Substitutions in a nanobody against Mini-ribonuclease 3

The site on Mini-ribonuclease 3 from Bacillota posed a problem of mixed chemistry. Its helices displayed leucines and a phenylalanine among charged side chains, so a binder had to cover nonpolar surface without leaving nearby charges cut off from water or a partner. The binder was a 116-residue nanobody. All structures were generated by modelling, and the effects on binding were predicted from them, not measured.

Target sequence: MEQNQAPLCDRGQIQMLAYAYMGDALYDAFVRDRLIRRHPGETAHQLHLRAVRVVRCGAQAKTALGILDSLTPQERDIFRRGRNAKSPTVPKNADVGEYRLATGFEALLGYLHLHGNGERLQEILALCEAQGWEDE

Starting nanobody: EVQLQASGGGLVQAGGSLRLSCAASRSISSFTRTGWYRQAPGKQRELVASIYKDGSTNYPDSVKGRFAISRDNAENTVYLQMNSLKPEDTAVYYCNTISKGLDVFWGQGTQVTVSS

In silico complex, binder last:
């Protein structure tokens, strides 16, 4: 069943951490799709090991920095606001700076999706892949 | 404000090497990321190498194994070593850097021409 593409209400009603919540799922799905296509003979376990290296906070932080120069001023603002959003907990095994950058990255992705900017979201995801991932 | 000066371009035969320099107007040890990009006529600018504050590097498949990015904090300079050059590497090369505050600064380009 196809889902409607209508955007949600304006961003002032959605917290930056909620955007990151959505962006986490979007990026994970994108990474899995790309890794399966790149490695058609690999098992789910092999694909999982590759995916973990790409979606962990440190890797996402570097990816976010790598695309920052391709963002519009508005998109960079959303990224900064997501990075600066107060999180009640930071995972034990994460560097705080990397976790915050990853959160800003996910917030940008979630924002673009929830505000109906799907073409731009796909452009940004393509830029992320084009930099090269640490999946090996 | 950070000013970047890219230099080291020129004409080289296929199979040859060049080293590009990106000199910064202030200390580069605090930059979160520095990248080298290129733009050939009629094409979009593309990343060819990046180096992060922790020293890790990243390359697209098109140049991996041929290009190497490095930095010299004492000289406030980031280098791009380009080996085994091909005519398709012909482009204007640019560097940029991302400050701790997440501001992006671009340098002027330097022309690299690889003849067959």
């Amino acid at each position: 069943m196809e889902q409607n593409q209508a955007p949600l209400c304006d961003r002032g009603q959605i917290q930056m951490l909620a955007y990151a919540y959505m962006g986490d799922a979007l990026y994970d799905a994108f990474v899995r799709d790309r890794l399966i296509r790149r490695h058609p003979g690999e098992t789910a376990h092999q694909l999982h090991l590759r995916a973990v290296r790409v979606v962990r906070c440190g890797a996402q932080a570097k990816t976010a920095l790598g695309i920052l120069d391709s963002l519009t001023p508005q998109e960079r603002d959303i990224f900064r606001r997501g990075r600066n959003a107060k999180s009640p907990t930071v995972p034990k095994n994460a560097d705080v700076g990397e976790y915050r950058l990853a959160t800003g990255f996910e917030a940008l992705l979630g924002y673009l999706h929830l505000h109906g900017n799907g073409e731009r979201l796909q452009e940004i995801l393509a830029l992320c892949e084009a930099q090269g991932w640490e999946d090996e | 404000e950070v000013q970047l000066q890219a230099s080291g371009g020129g004409l080289v035969q296929a199979g040859g090497s060049l080293r590009l320099s990106c000199a910064a107007s202030r200390s580069i040890s605090s930059f979160t990321r520095t990248g080298w990009y290129r733009q050939a006529p009629g094409k979009q600018r593309e990343l060819v190498a990046s180096i992060y504050k922790d020293g890790s590097t990243n390359y697209p498949d098109s140049v991996k194994g041929r290009f190497a990015i490095s930095r010299d904090n004492a000289e406030n300079t980031v280098y791009l070593q380009m080996n085994s050059l091909k005519p398709e590497d012909t482009a204007v090369y640019y560097c940029n850097t991302i400050s701790k505050g997440l501001d992006v600064f671009w340098g002027q380009g330097t022309q690299v021409t690889v003849s067959s």

Residues were numbered sequentially along each chain, not by an antibody scheme. Each trial compared one substitution with the parent sequence, meaning the best design up to that point.

Trial 1 tested p.Tyr59Leu in CDR2, where the tyrosine only grazed target Gln131 and Gly132. The mutant was classified as neutral for predicted affinity and was not kept. Leu59 made no steady contact. Binder Asn58 lost a hydrogen bond to target Gly132 while binder Gly101 gained one to target Arg80, changes that may have offset each other.

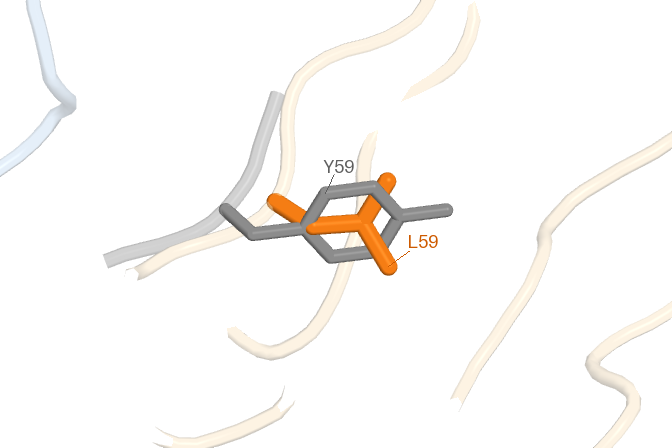
Close-up of p.Tyr59Leu, with the old side chain gray and the new one orange; target residues, blue when drawn, are too distant here. Only one of the repeated predictions is pictured each time, with dashes for its possible hydrogen bonds; only those that persist from model to model count as bonds in the text.

Trial 2 made p.Tyr52Arg in CDR2. The tyrosine lay against target Lys62 and Leu65 and hydrogen-bonded to the Lys62 backbone. The substitution was predicted to impair binding severely and was discarded. The variant could not be placed reliably on the target. A plausible cause was the exchange of a packing ring for a positive charge beside a lysine.

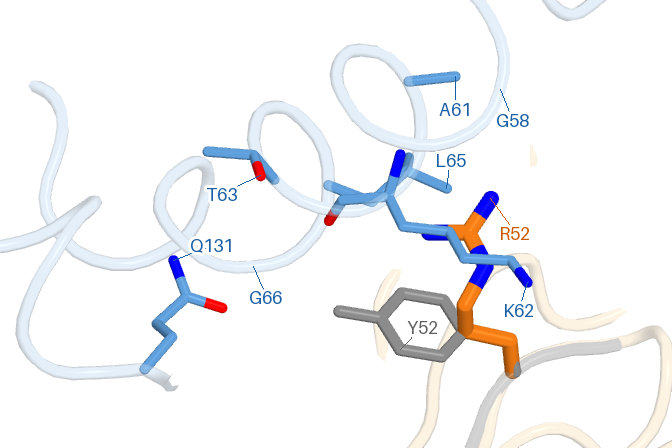
The p.Tyr52Arg variant laid onto the parent's pose, with target residues including Lys62, Leu65 and Gly66.

Trial 3, p.Tyr52Phe, removed the hydroxyl through which that tyrosine bonded to target Lys62. The predicted outcome was a gain of affinity, and the variant became the parent sequence. Phe52 still rested on target Lys62 and Leu65, although its hydrogen bond was gone, as was one from binder Asn58 to target Gln131. The ring seemed to be the useful part, and the hydroxyl perhaps cost more to dehydrate than its bond repaid.

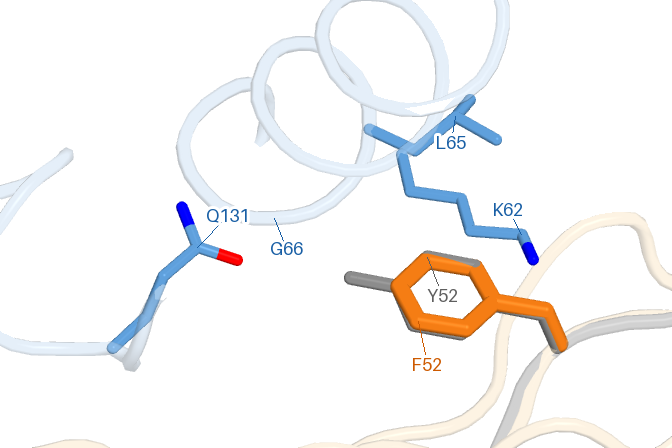
The p.Tyr52Phe site with target Lys62, Leu65, Gly66 and Gln131.

Trial 4 introduced p.Thr32Glu in CDR1, where threonine touched target Leu65. In this binder the substitution hardly altered predicted binding, so threonine stayed. Glu32 touched the same leucine, probably leaving its charge in water.

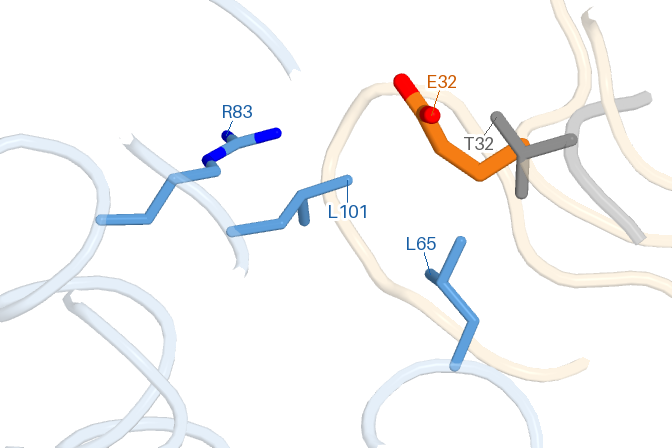
The p.Thr32Glu site with target Leu65, Arg83 and Leu101.

Trial 5 tested p.Gly101Ala in CDR3, at a glycine in marginal contact with target Arg80. The mutant was computed to be affinity-neutral and was set aside. Alanine's contact was just as slight, suggesting that a methyl group fitted but had little to pack against.

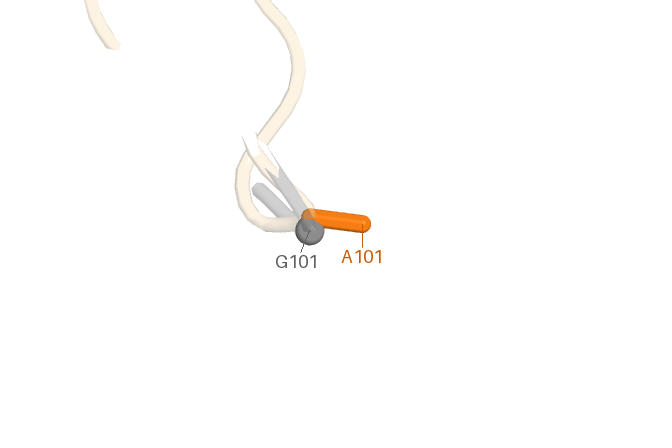
The p.Gly101Ala site, with no target residue near enough to draw.

Trial 6 made p.Arg33Ile in CDR1, where arginine lay across target Leu65 and Gly66. The substitution was expected to impair binding greatly and was dropped. No dependable pose emerged. Arginine had formed no salt bridge with the target, so its reach and flexibility may have been what isoleucine failed to supply.

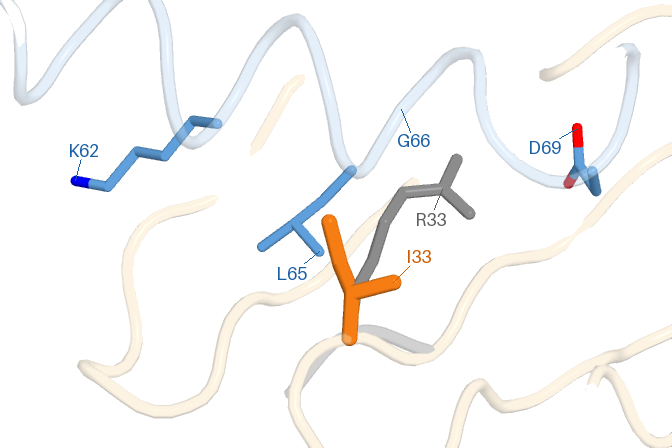
The p.Arg33Ile variant laid onto the parent's pose, with target Lys62, Leu65, Gly66 and Asp69.

Trial 7, p.Arg33Leu, replaced the same arginine over target Leu65 and Gly66. The predicted outcome was a large loss of affinity, and arginine was retained. The pose was again uncertain. Because leucine lacks isoleucine's branch next to the backbone, the two results pointed instead to a need for arginine's length or its charged tip.

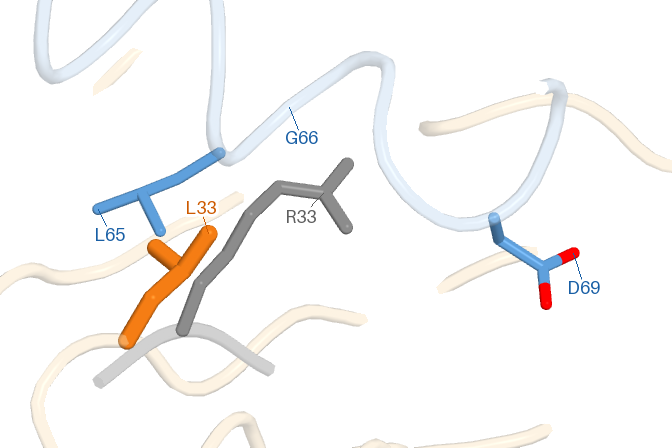
The p.Arg33Leu site with target Leu65, Gly66 and Asp69.

Trial 8 introduced p.Val104Ile in CDR3, where the parent's valine contacted target Asp69. In this binder the substitution boosted predicted binding, and it entered the parent sequence. Ile104 reached target Leu68 as well as Asp69, so the extra carbon probably filled a small gap beside the leucine.

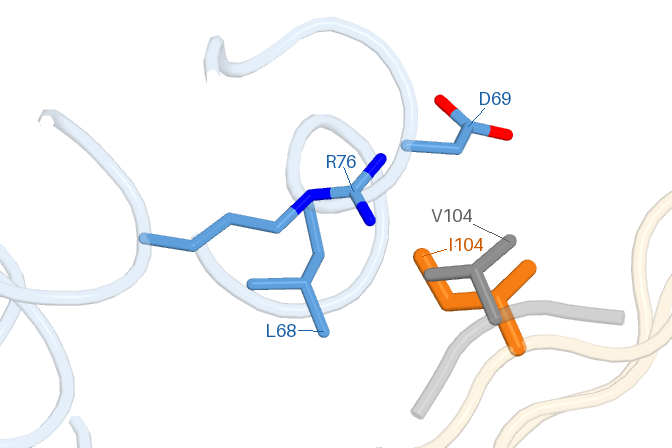
The p.Val104Ile site with target Leu68, Asp69 and Arg76.

Trial 9 tested p.Leu102Val in CDR3. The leucine nestled among target Leu68, Phe79, Arg80, Arg83 and Leu101, and its backbone hydrogen-bonded to Arg80. The prediction classed the mutant as strongly affinity-reducing, and it was rejected. Val102 retained only the contacts with target Leu68 and Phe79 and lost the hydrogen bond. It was apparently too short to fill this pocket.

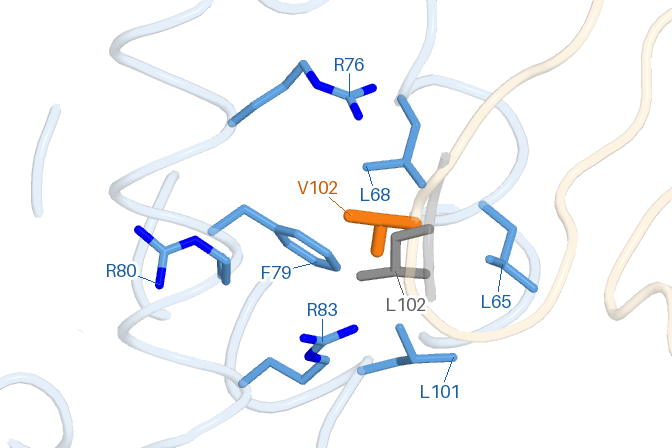
The p.Leu102Val site with target residues including Leu68, Phe79, Arg80, Arg83 and Leu101.

Trial 10 made p.Asp54Leu in CDR2. The aspartate formed a salt bridge with target Lys62 but also sat near the like charge of target Glu98. The substitution was predicted to impair binding sharply, so the parent sequence stood. Leu54 found no lasting contact, and binder Leu102 lost its backbone bond to target Arg80. The salt bridge seemed worth more than any relief from repulsion.

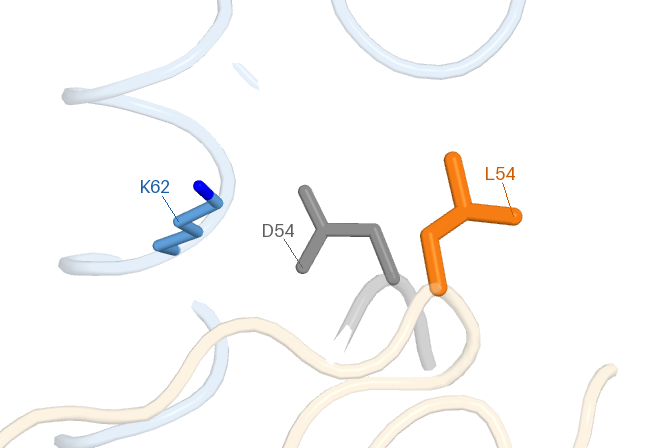
The p.Asp54Leu site with target Lys62.

Trial 11, p.Lys100Pro, changed a CDR3 lysine that only brushed target Arg83. The predicted outcome was a gain of affinity, and proline was carried forward. Pro100 touched Arg83 just as lightly, so the contacts did not explain the gain. Stiffening the loop or removing a positive charge near the target's arginines could have contributed.

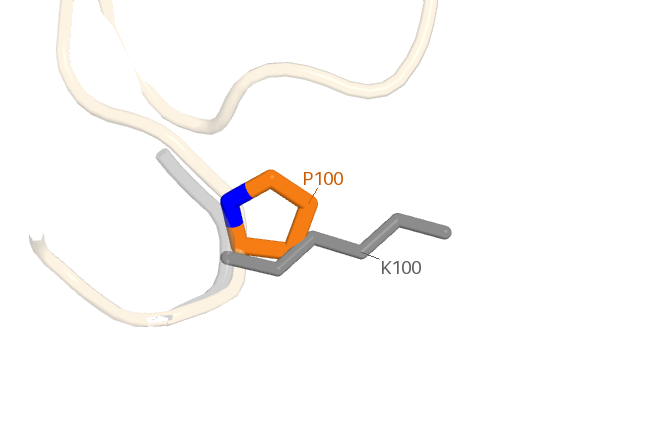
The p.Lys100Pro site, with no target residue near enough to draw.

Trial 12 introduced p.Gly101Trp at the CDR3 glycine, whose backbone now hydrogen-bonded to target Arg80. In this binder the substitution reduced predicted binding and was not adopted. Trp101 lost that bond and settled on no other partner. Alanine had been tolerated in an earlier parent, so the bulk of tryptophan may have disturbed the loop.

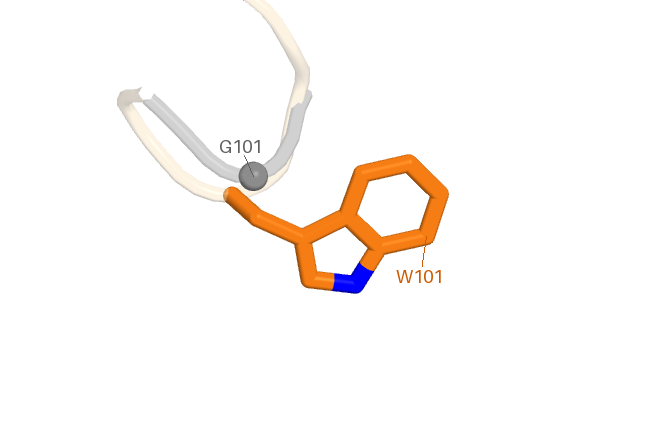
The p.Gly101Trp site, with no target residue near enough to draw.

Trial 13 tested p.Asn58Arg in CDR2, where asparagine hydrogen-bonded to the backbone of target Gly132. The mutant was computed to be affinity-enhancing and became the parent sequence. Arg58 formed a salt bridge with target Asp135, hydrogen-bonded to target Thr63 and the backbones of Ala59 and Trp133, and lay against target Lys62, Trp133 and Glu134. Nearby, binder Ser56 met target Asp135, binder Thr57 made a backbone-to-backbone bond with target Glu136, and binder Tyr59 rested on that glutamate. With its length and several hydrogen-bond donors, arginine probably tied the target's acidic tail into the interface.

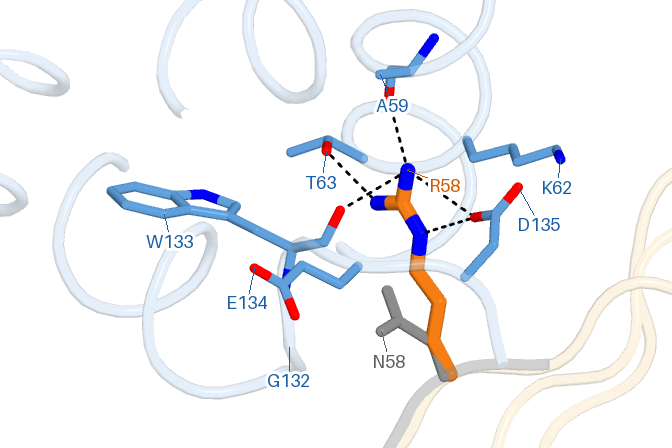
The p.Asn58Arg site with target residues including Ala59, Thr63, Trp133 and Asp135.

Trial 14 made p.Phe52Ile, replacing the CDR2 ring that covered target Lys62 and Leu65. The substitution was expected to impair binding severely, and phenylalanine stayed. Ile52 reached only Lys62. Binder Asp54 lost its salt bridge and came near target Glu98, while binder Leu47 and Ser56 parted from target Gln131 and Asp135, respectively. New contacts between binder Arg58 and target Gly132 evidently did not compensate. The flat ring may have seated the surrounding loop.

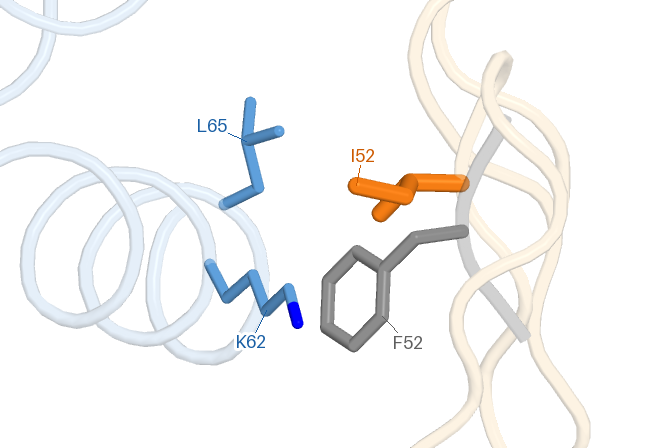
The p.Phe52Ile site with target Lys62 and Leu65.

Trial 15, p.Ile28Val, shortened a CDR1 residue that had no steady contact with the target. The predicted outcome was essentially no change in affinity, and the parent sequence was kept. Val28 also stayed clear of the target, which probably accounted for the result.

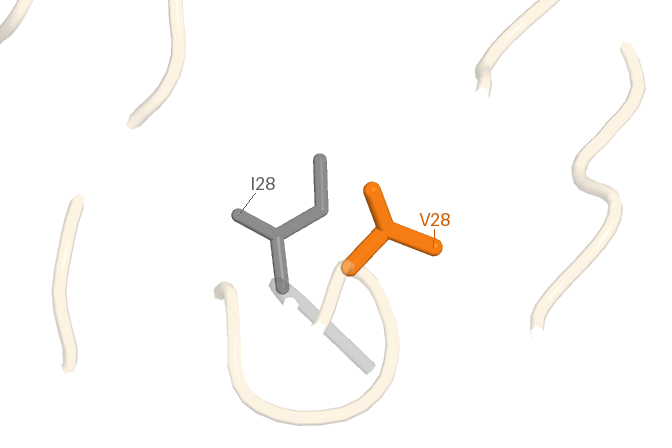
The p.Ile28Val site, with no target residue near enough to draw.

Trial 16 introduced p.Pro100Ala at the CDR3 proline that grazed target Arg83. In this binder the substitution left predicted binding about the same, and proline remained. Ala100 had no steady contact. Since alanine served about as well, the earlier gain more likely came from removing lysine than from proline's rigidity.

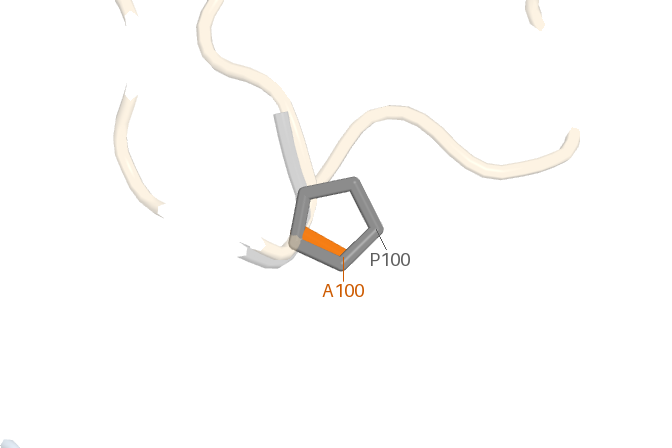
The p.Pro100Ala site, with no target residue near enough to draw.

The best design overall carried p.Tyr52Phe, p.Asn58Arg, p.Lys100Pro and p.Val104Ile. It was predicted to bind far better than the starting nanobody, and its interface was modelled with confidence.

Final nanobody: EVQLQASGGGLVQAGGSLRLSCAASRSISSFTRTGWYRQAPGKQRELVASIFKDGSTRYPDSVKGRFAISRDNAENTVYLQMNSLKPEDTAVYYCNTISPGLDIFWGQGTQVTVSS

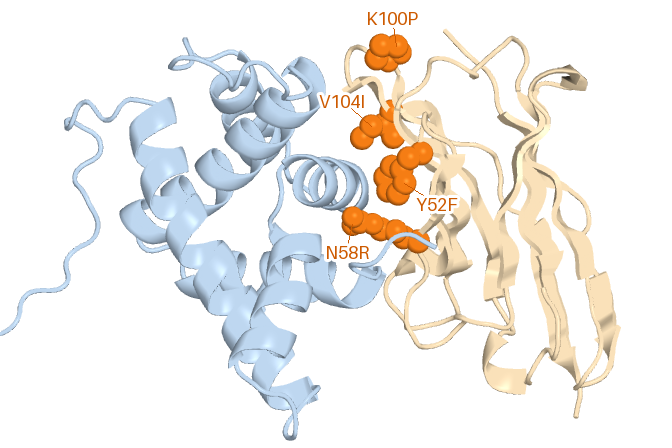
The whole final complex, with the target pale blue, the binder pale orange and the side chains that differ from the start as orange spheres.

Against this target, the predictions favored closely fitted nonpolar side chains bordered by complementary charges. In the binder's CDR2, that meant phenylalanine at 52 over target Lys62 and Leu65, aspartate at 54 paired with Lys62, and arginine at 58 reaching the acidic tail. In CDR3, it meant leucine at 102 in the pocket around target Phe79, isoleucine at 104 against target Leu68, and proline or alanine in place of lysine at 100. In CDR1, arginine at 33 was strongly preferred to either aliphatic replacement. Binder Tyr37 and Asn96 hydrogen-bonded to target Asp69 but were never varied.

The predictions disfavored replacing the ring at binder position 52 with arginine or isoleucine, trading the charged residues at 33 or 54 for aliphatic ones, shortening 102, and placing a bulky side chain at 101. The single substitutions tried at binder positions 28, 32 and 59 made little predicted difference.